# Fitting an antibody to a YdhG-like protein

An exposed protein surface poses a chemical problem: a binder must cover its nonpolar groups while compensating any polar groups that it separates from water. The site on this YdhG-like domain-containing protein from Actinomycetes mixed aromatic rings and methionines with charged side chains, and the binder was an antibody Fv. Nothing was made or assayed; all structures and binding effects are predictions.

Target sequence: MGTVTDYLAAIDDAGRRAALTRVIDLARQVVPDAEEGMGYGMPALRHRGKPLVAVVWAAKHLSVFPFSSAVVDAVAGDLDGFSLSKGTIRFTEDRPVPDAVVARLVRLRADEIEGRR

Starting antibody: VH: DVQLQESGPSLVKPSQTLSLTCSVTGDSLTSGVLSWIRKFPGNRLEYMGYVDSSGETEYNPSLKSRISITRDTSKNQYYLDLNSVTTEDTATYYCANIFEGYWGQGTLVTVSA VL: DIVLTQSPATLSVTPGNSVSLSCRASQSELDFLHWYQQKSHESPRLLIKFGDDAASGIPSRFSGSGSGTDFTLSINSVETEDFGMYFCQQGGEDPQTFGGGTKLEIK

The two are predicted to dock like this:
């Protein structure tokens, strides 16, 4: 088991757990060799020794962290109506980040880590 | 509500092993990851490493040869061992779940002959 | 290791005035920092995560900005409860590192 797997398993609410697990599953499809670890003090998938993506739940929302302000900017046009900050994409169970957008943000972050821009 | 508490000796002699316990009470930690951080005299903080729920660890490379972080899930306790200490290891030691913002109160350990 | 240099080391302010605290990174690979507050005899408290995202329960007078090598924590209209130490932290490169801190004190 790993840091991200532990975090997801500890979520009592089945809906929250499923929503965050979906993001992580999509990320693993894009980067199959991603490893579990830490980034900025939080459980995160890692790629080539750098933080790739993390997810988190809070009382009123869920979040995806791609660890890149450029990645958030690049997908922001596909996220009209979502609450964004420099490094955070917020969503809810009834309004998830679309799968295609999740896959794209993960690919973009992986490309940054790999040096492809 | 989660509470973290460090315990162990306040004085350790050079060349000995510094051993600390972190006890977690109240609600369970949601991530199961526990980190150790120390604050030197003069307020410099240093990240030491973490242990996850499976017992897997990652350590600061500067400490890798001397540090061991372990857990006992039956006691909800986490342990820090730092071998071969010197006076430069004098610090306040914290256990923390950094991501969720839970930190212990810290315990001062002085390394002195 | 990434070195985080905080300035000034001490900042004296009259309550009601606004301040800015600086954190400079030794490398330009960072997009984000976390900011922590530590009051006397207390453990650190997360204020700002990922450069500009306030942690739960943090008053709106706290805000973060910056990227690359230069990051700022701003406190609008300082209150007496805000006095204490402030630390920045990076976790984008291993090992995670902290800044040396800025002490905010009453003028």
């Amino acid at each position: 088991m790993g840091t991200v797997t532990d975090y997801l398993a500890a979520i009592d609410d089945a809906g929250r757990r499923a929503a965050l697990t979906r993001v992580i599953d999509l990320a693993r499809q894009v980067v199959p060799d991603a490893e579990e670890g830490m980034g900025y003090g939080m459980p995160a998938l890692r790629h080539r020794g750098k933080p790739l993506v993390a997810v988190v739940w809070a009382a009123k929302h869920l979040s995806v962290f791609p660890f890149s302000s450029a990645v958030v900017d690049a997908v922001a046009g596909d996220l009209d109506g979502f609450s964004l900050s420099k490094g955070t994409i917020r969503f809810t169970e009834d309004r998830p980040v679309p799968d295609a957008v999740v896959a794209r943000l993960v690919r973009l972050r992986a490309d940054e880590i790999e040096g492809r821009r | 509500d989660v509470q973290l508490q460090e315990s162990g000796p306040s004085l350790v002699k050079p060349s000995q092993t510094l051993s600390l316990t972190c006890s977690v009470t109240g609600d369970s930690l949601t991530s199961g990851v526990l980190s150790w951080i120390r604050k030197f005299p003069g307020n410099r903080l240093e990240y030491m490493g973490y242990v996850d729920s499976s017992g897997e660890t990652e350590y600061n490379p500067s400490l890798k040869s001397r540090i061991s972080i372990t857990r006992d899930t039956s006691k909800n306790q986490y342990y820090l061992d730092l071998n071969s200490v010197t006076t430069e290891d004098t610090a306040t030691y914290y256990c923390a779940n950094i991501f969720e913002g839970y930190w212990g109160q810290g315990t001062l350990v002085t390394v002195s002959a | 290791d990434i070195v985080l240099t905080q300035s000034p080391a001490t900042l004296s302010v009259t309550p009601g005035n606004s301040v800015s605290l600086s954190c400079r990174a030794s490398q330009s690979e960072l997009d984000f920092l976390h900011w922590y507050q530590q009051k006397s005899h207390e453990s650190p408290r997360l204020l700002i995560k990922f450069g500009d995202d306030a942690a739960s329960g943090i008053p709106s007078r706290f805000s973060g900005s910056g990227s690359g090598t230069d990051f700022t924590l701003s406190i609008n209209s300082v209150e007496t409860e805000d006095f204490g130490m402030y630390f920045c932290q990076q976790g984008g490169e291993d090992p995670q590192t902290f800044g040396g801190g800025t002490k905010l004190e009453i003028k």

Residues are numbered sequentially along each chain, not by an antibody convention.

## 1. Light-chain D31G and G91S

This pair was predicted to diminish binding sharply. In CDR-L1, D31 had hydrogen-bonded to target S69 and K86, while G91 in CDR-L3 had paired backbone to backbone with target Y40. The variant could not be placed reliably. Removing the carboxylate may have loosened the first loop, but neither replacement was isolated.

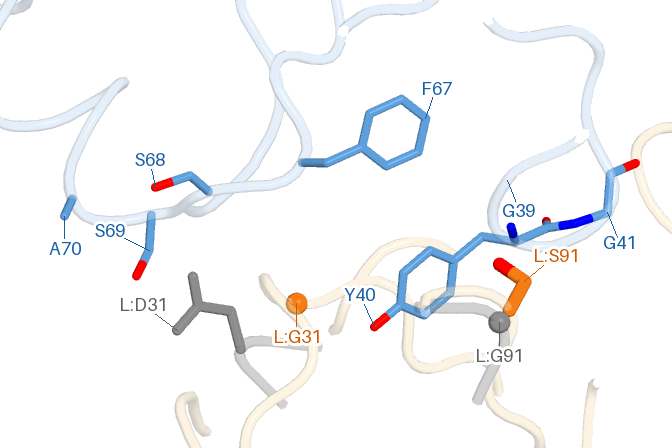
Light-chain D31G and G91S on the earlier pose near target Y40 and S69, with old side chains gray, new ones orange and target residues blue. Each close-up shows one of several predicted models, with close polar atoms joined by dashes; the text counts only contacts that most of the models share.

## 2. Heavy-chain I98L and light-chain D31G

Predicted binding again fell steeply, and no dependable pose emerged. I98 in CDR-H3 had rested against target G41, where leucine's different branching might fit less well. The recurrence of D31G cast suspicion on that replacement, without proof.

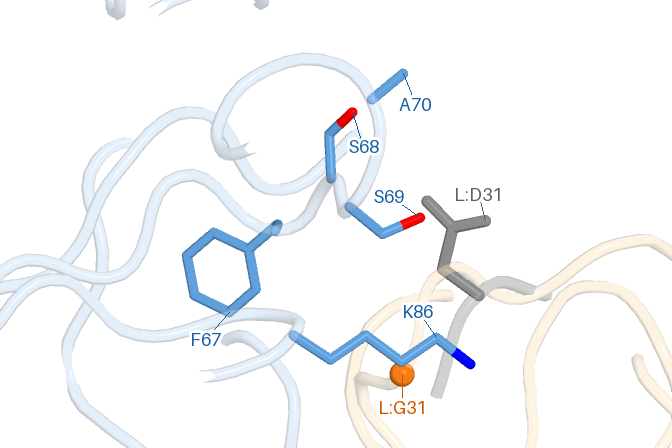
Light-chain D31G on the earlier pose beside target S69 and K86.

## 3. Heavy-chain Y50F and light-chain G91S

These replacements were predicted to boost binding. F50 in CDR-H2 kept its ring against target M38 but lost T3, and S91 hydrogen-bonded to the backbone of target Y40. The pose shifted, bringing light-chain L30 onto Y40 and separating heavy-chain D52 from the similarly charged target D6. The gain may have come from this rearrangement. Both replacements were carried forward into the best design so far.

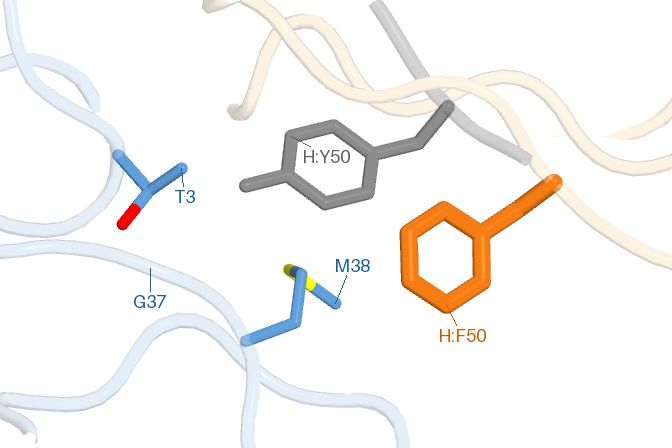
Heavy-chain Y50F with target T3, G37 and M38.

## 4. Heavy-chain F99Y and light-chain E93D

The variant was predicted to diminish binding greatly. F99 in CDR-H3 had nestled among target Y7, M42, P43 and V56, whereas E93 in CDR-L3 only grazed Y40. With no trustworthy pose, the cause was uncertain, but an added hydroxyl could be costly in such nonpolar surroundings.

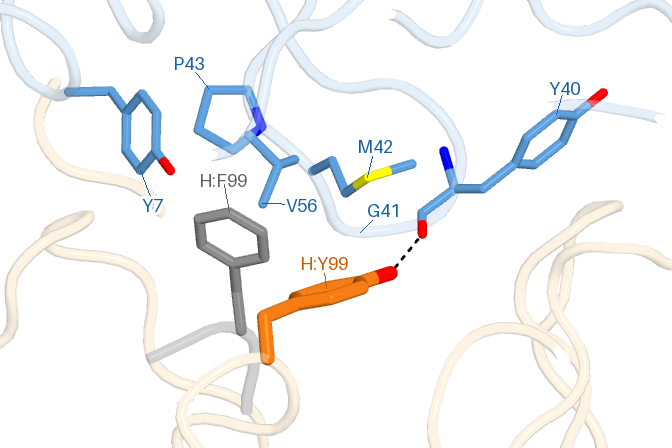
Heavy-chain F99Y among target Y7, M42, P43 and V56.

## 5. Heavy-chain D52A and F99R

A large loss of binding was predicted. D52 in CDR-H2 had made only glancing contact with target T3 and M38, making F99R the likelier culprit: arginine would bring charge into a hydrophobic patch. The complex was too uncertain to confirm this.

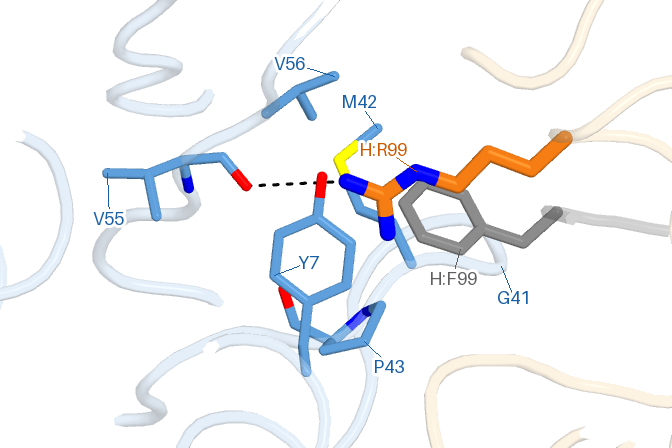
Heavy-chain F99R near target Y7, M42, P43 and V56.

## 6. Heavy-chain F99I and light-chain L30A

Together these were predicted to diminish binding severely, leaving the pose unresolved. Isoleucine preserved the nonpolar character of F99 but lacked its broad, flat ring. Alanine shortened the CDR-L1 side chain that had covered target Y40 and F67. Either could have left a packing gap.

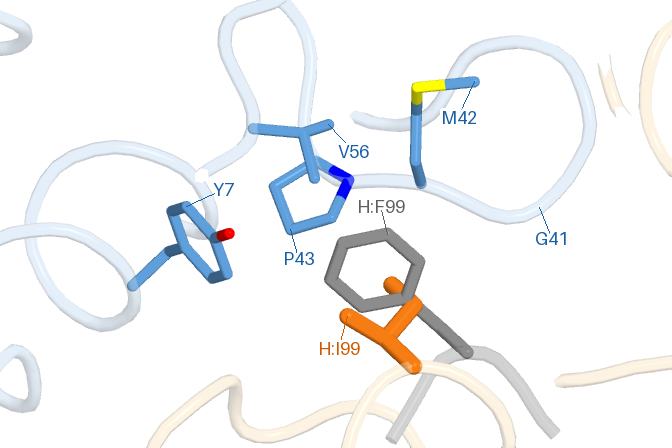
Heavy-chain F99I near target Y7, M42, P43 and V56.

## 7. Light-chain F50I and G92D

Modelled binding dropped substantially. F50 in CDR-L2 had spanned target M42, V56 and F65, but isoleucine reached only V56. D92 in CDR-L3 merely brushed target Y40 and F65. The pose moved and heavy-chain F99 lost V56, suggesting that the light-chain ring had helped seat its neighbours.

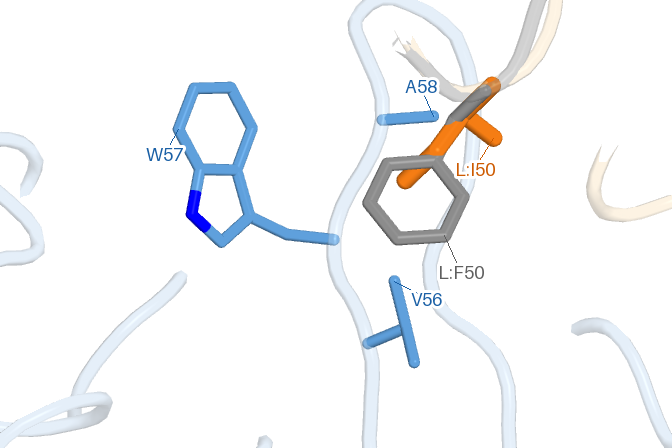
Light-chain F50I by target V56, W57 and A58, with the old binder laid onto the new pose.

## 8. Heavy-chain S31K and E56K

The two lysines were predicted to boost binding. K31 in CDR-H1 only skimmed target D6. In CDR-H2, E56 had lacked a stable partner, whereas K56 formed a salt bridge with target E35, albeit near the positive R46. Heavy-chain L29 also gained packing against target Y7 and A10. Charge pairing or this packing may have helped, and the variant became the best design so far.

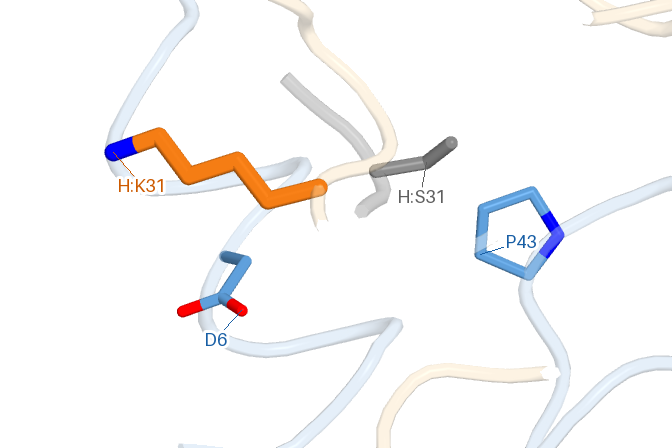
Heavy-chain S31K near target D6 and P43.

## 9. Heavy-chain V33T and light-chain D31T

This combination was predicted to diminish binding markedly. V33 had lain against target M38, while D31 had contacted target S85 and hydrogen-bonded to the K86 backbone. Threonine made the first position more polar and removed the second's charge. No reliable pose showed which mattered.

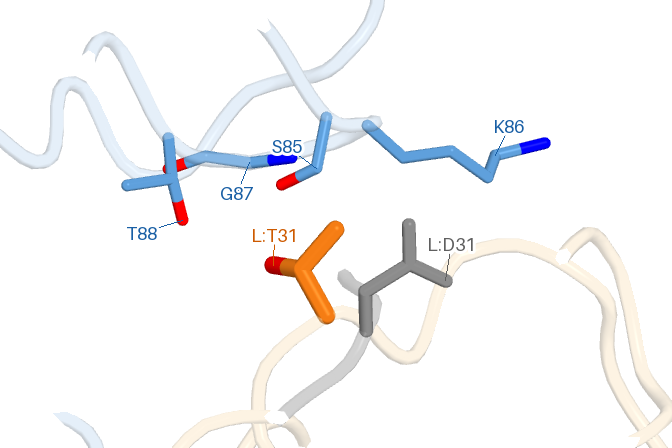
Light-chain D31T on the earlier pose beside target S85 and K86.

## 10. Light-chain G92D and E93D

Adjacent aspartates in CDR-L3 brought a steep predicted decline in binding. Both original residues had just brushed target Y40; D92 still did, while D93 had no lasting contact. Light-chain L30 lost its packing on target F67 and S68, so the damage may have been indirect.

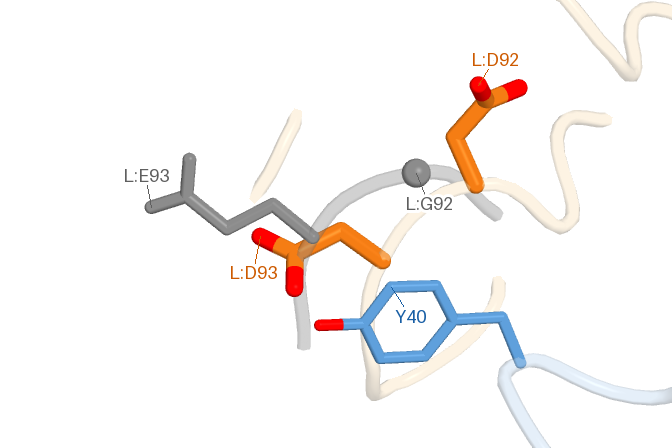
Light-chain G92D and E93D beside target Y40.

## 11. Light-chain L30M and P95G

A boost in binding was predicted for this pair. Leucine had contacted target F67, S68 and G87; the flexible methionine covered Y40, F67 and S68. Position 95 made no persistent contact before or after, yet light-chain S91 and E93 now packed against Y40, with E93 also hydrogen-bonding to it. Replacing proline may have let CDR-L3 settle around the tyrosine. Although light-chain D31 lost its hold on target S85 and K86, both replacements joined the best design so far.

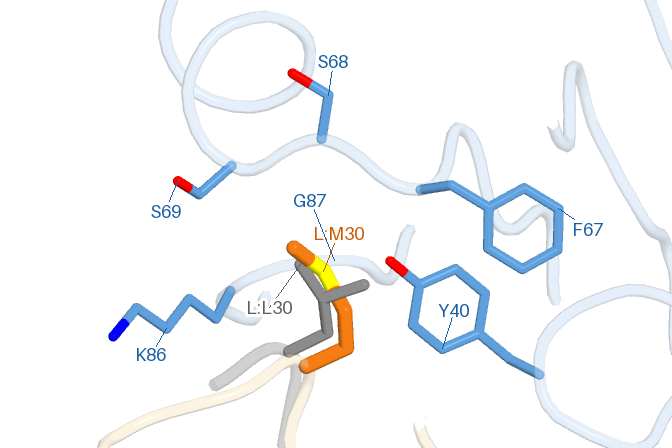
Light-chain L30M with target Y40, F67 and S68.

## 12. Heavy-chain T30V and light-chain F32P

These were predicted to diminish binding heavily. V30 in CDR-H1 gained packing on target T3 and P43, but proline in CDR-L1 kept none of F32's contacts with target Y40, M42, F65 and F67. Light-chain D53 also lost its bonds to target H61 and R90. Losing the central ring probably outweighed the peripheral gain.

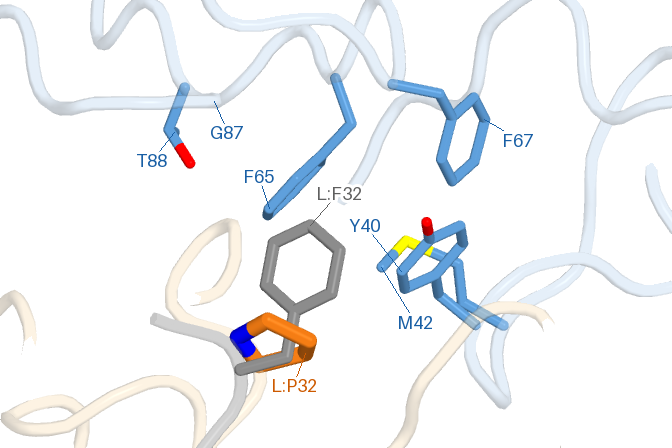
Light-chain F32P near target Y40, M42, F65 and F67.

## 13. Heavy-chain V33I and light-chain E29N

Predicted binding was essentially unchanged. The larger I33 retained target M38 and reached T3, while N29, like the glutamate, only grazed target Y40 and K86. Light-chain S28 lost its hydrogen bond to K86, perhaps offsetting the extra packing. Neither replacement was retained.

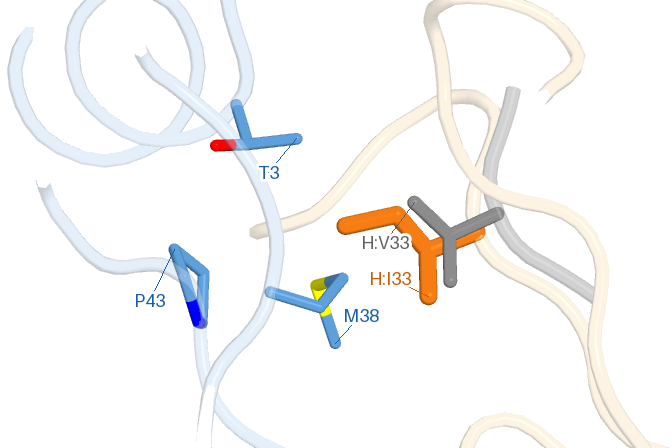
Heavy-chain V33I with target T3, M38 and P43.

## 14. Heavy-chain V33T and F50Y

This variant was predicted to leave binding about level and was not adopted. Both new side chains still packed against target M38, which apparently tolerated nearby hydroxyls. In hindsight, D31T and the pose shift looked more important than V33T and Y50F in variants 9 and 3, respectively, although the backgrounds differed.

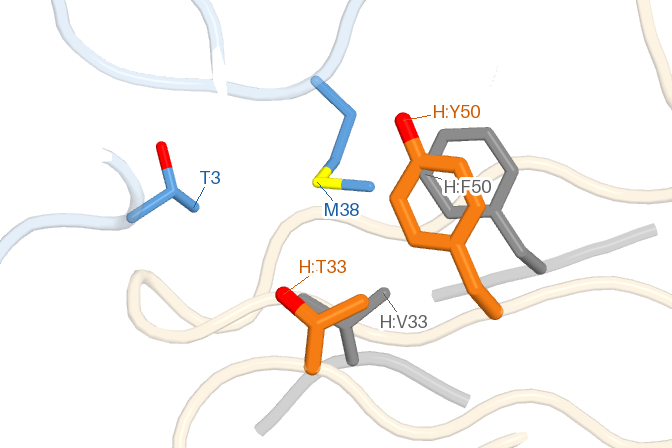
Heavy-chain V33T and F50Y beside target T3 and M38.

## 15. Heavy-chain D52T and F99E

The pair was predicted to diminish binding drastically, with no credible pose. D52 had only skirted target G37 and M38. Glutamate, however, would put a carboxylate where F99 had met target Y7, M42, P43 and V56, probably shedding water without adequate compensation.

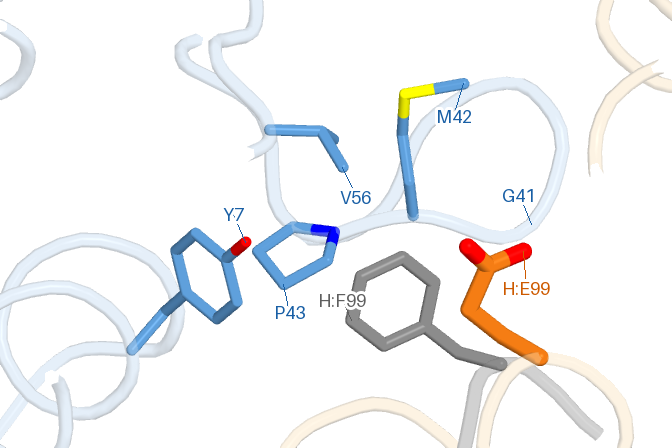
Heavy-chain F99E on the earlier pose among target Y7, M42, P43 and V56.

## 16. Heavy-chain S53Y and light-chain M30L

Binding was predicted to fall far below that of the best design so far. Y53 in CDR-H2 packed on target T3, which serine had only brushed, and L30 contacted target Y40, F67 and S68 as methionine had. Light-chain E93 lost its hydrogen bond to Y40, but the contacts did not fully explain so large a decline.

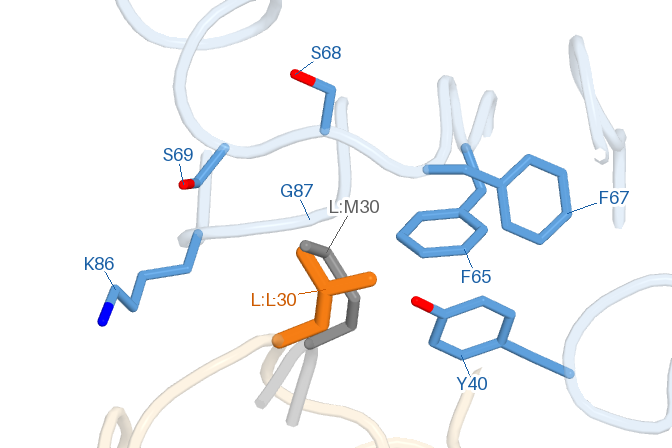
Light-chain M30L with target Y40, F67 and S68.

## What the predictions favor

Variant 11 was the best overall, with a confidently modelled interface and much stronger predicted binding than the starting antibody. It carried heavy-chain S31K, Y50F and E56K, and light-chain L30M, G91S and P95G.

Final antibody: VH: DVQLQESGPSLVKPSQTLSLTCSVTGDSLTKGVLSWIRKFPGNRLEYMGFVDSSGKTEYNPSLKSRISITRDTSKNQYYLDLNSVTTEDTATYYCANIFEGYWGQGTLVTVSA VL: DIVLTQSPATLSVTPGNSVSLSCRASQSEMDFLHWYQQKSHESPRLLIKFGDDAASGIPSRFSGSGSGTDFTLSINSVETEDFGMYFCQQSGEDGQTFGGGTKLEIK

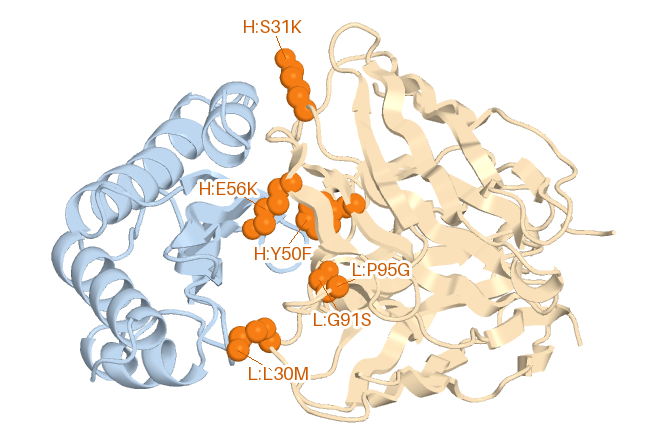
The final complex, with the target pale blue, the binder pale orange and side chains that differ from the start as orange spheres.

Because replacements came in pairs, individual preferences remain inferences. The predictions favor phenylalanines gathered around target M42: heavy-chain F99 toward Y7, P43 and V56, light-chain F32 toward Y40, F65 and F67, and light-chain F50 toward V56 and F65. They also favor enclosing target Y40 with a flexible nonpolar light-chain M30, a small S91 and a hydrogen-bonding E93.

At the rim, light-chain D52 and D53 supplied acidic partners for target R90, and light-chain S28 hydrogen-bonded to K86. Target M38 was more permissive, accepting valine, isoleucine or threonine at heavy-chain 33 and phenylalanine or tyrosine at heavy-chain 50.

The predictions argue against shrinking the three central rings, adding charge or a hydroxyl at heavy-chain 99, replacing light-chain D31 with glycine or threonine, and introducing aspartate at light-chain 92 or 93.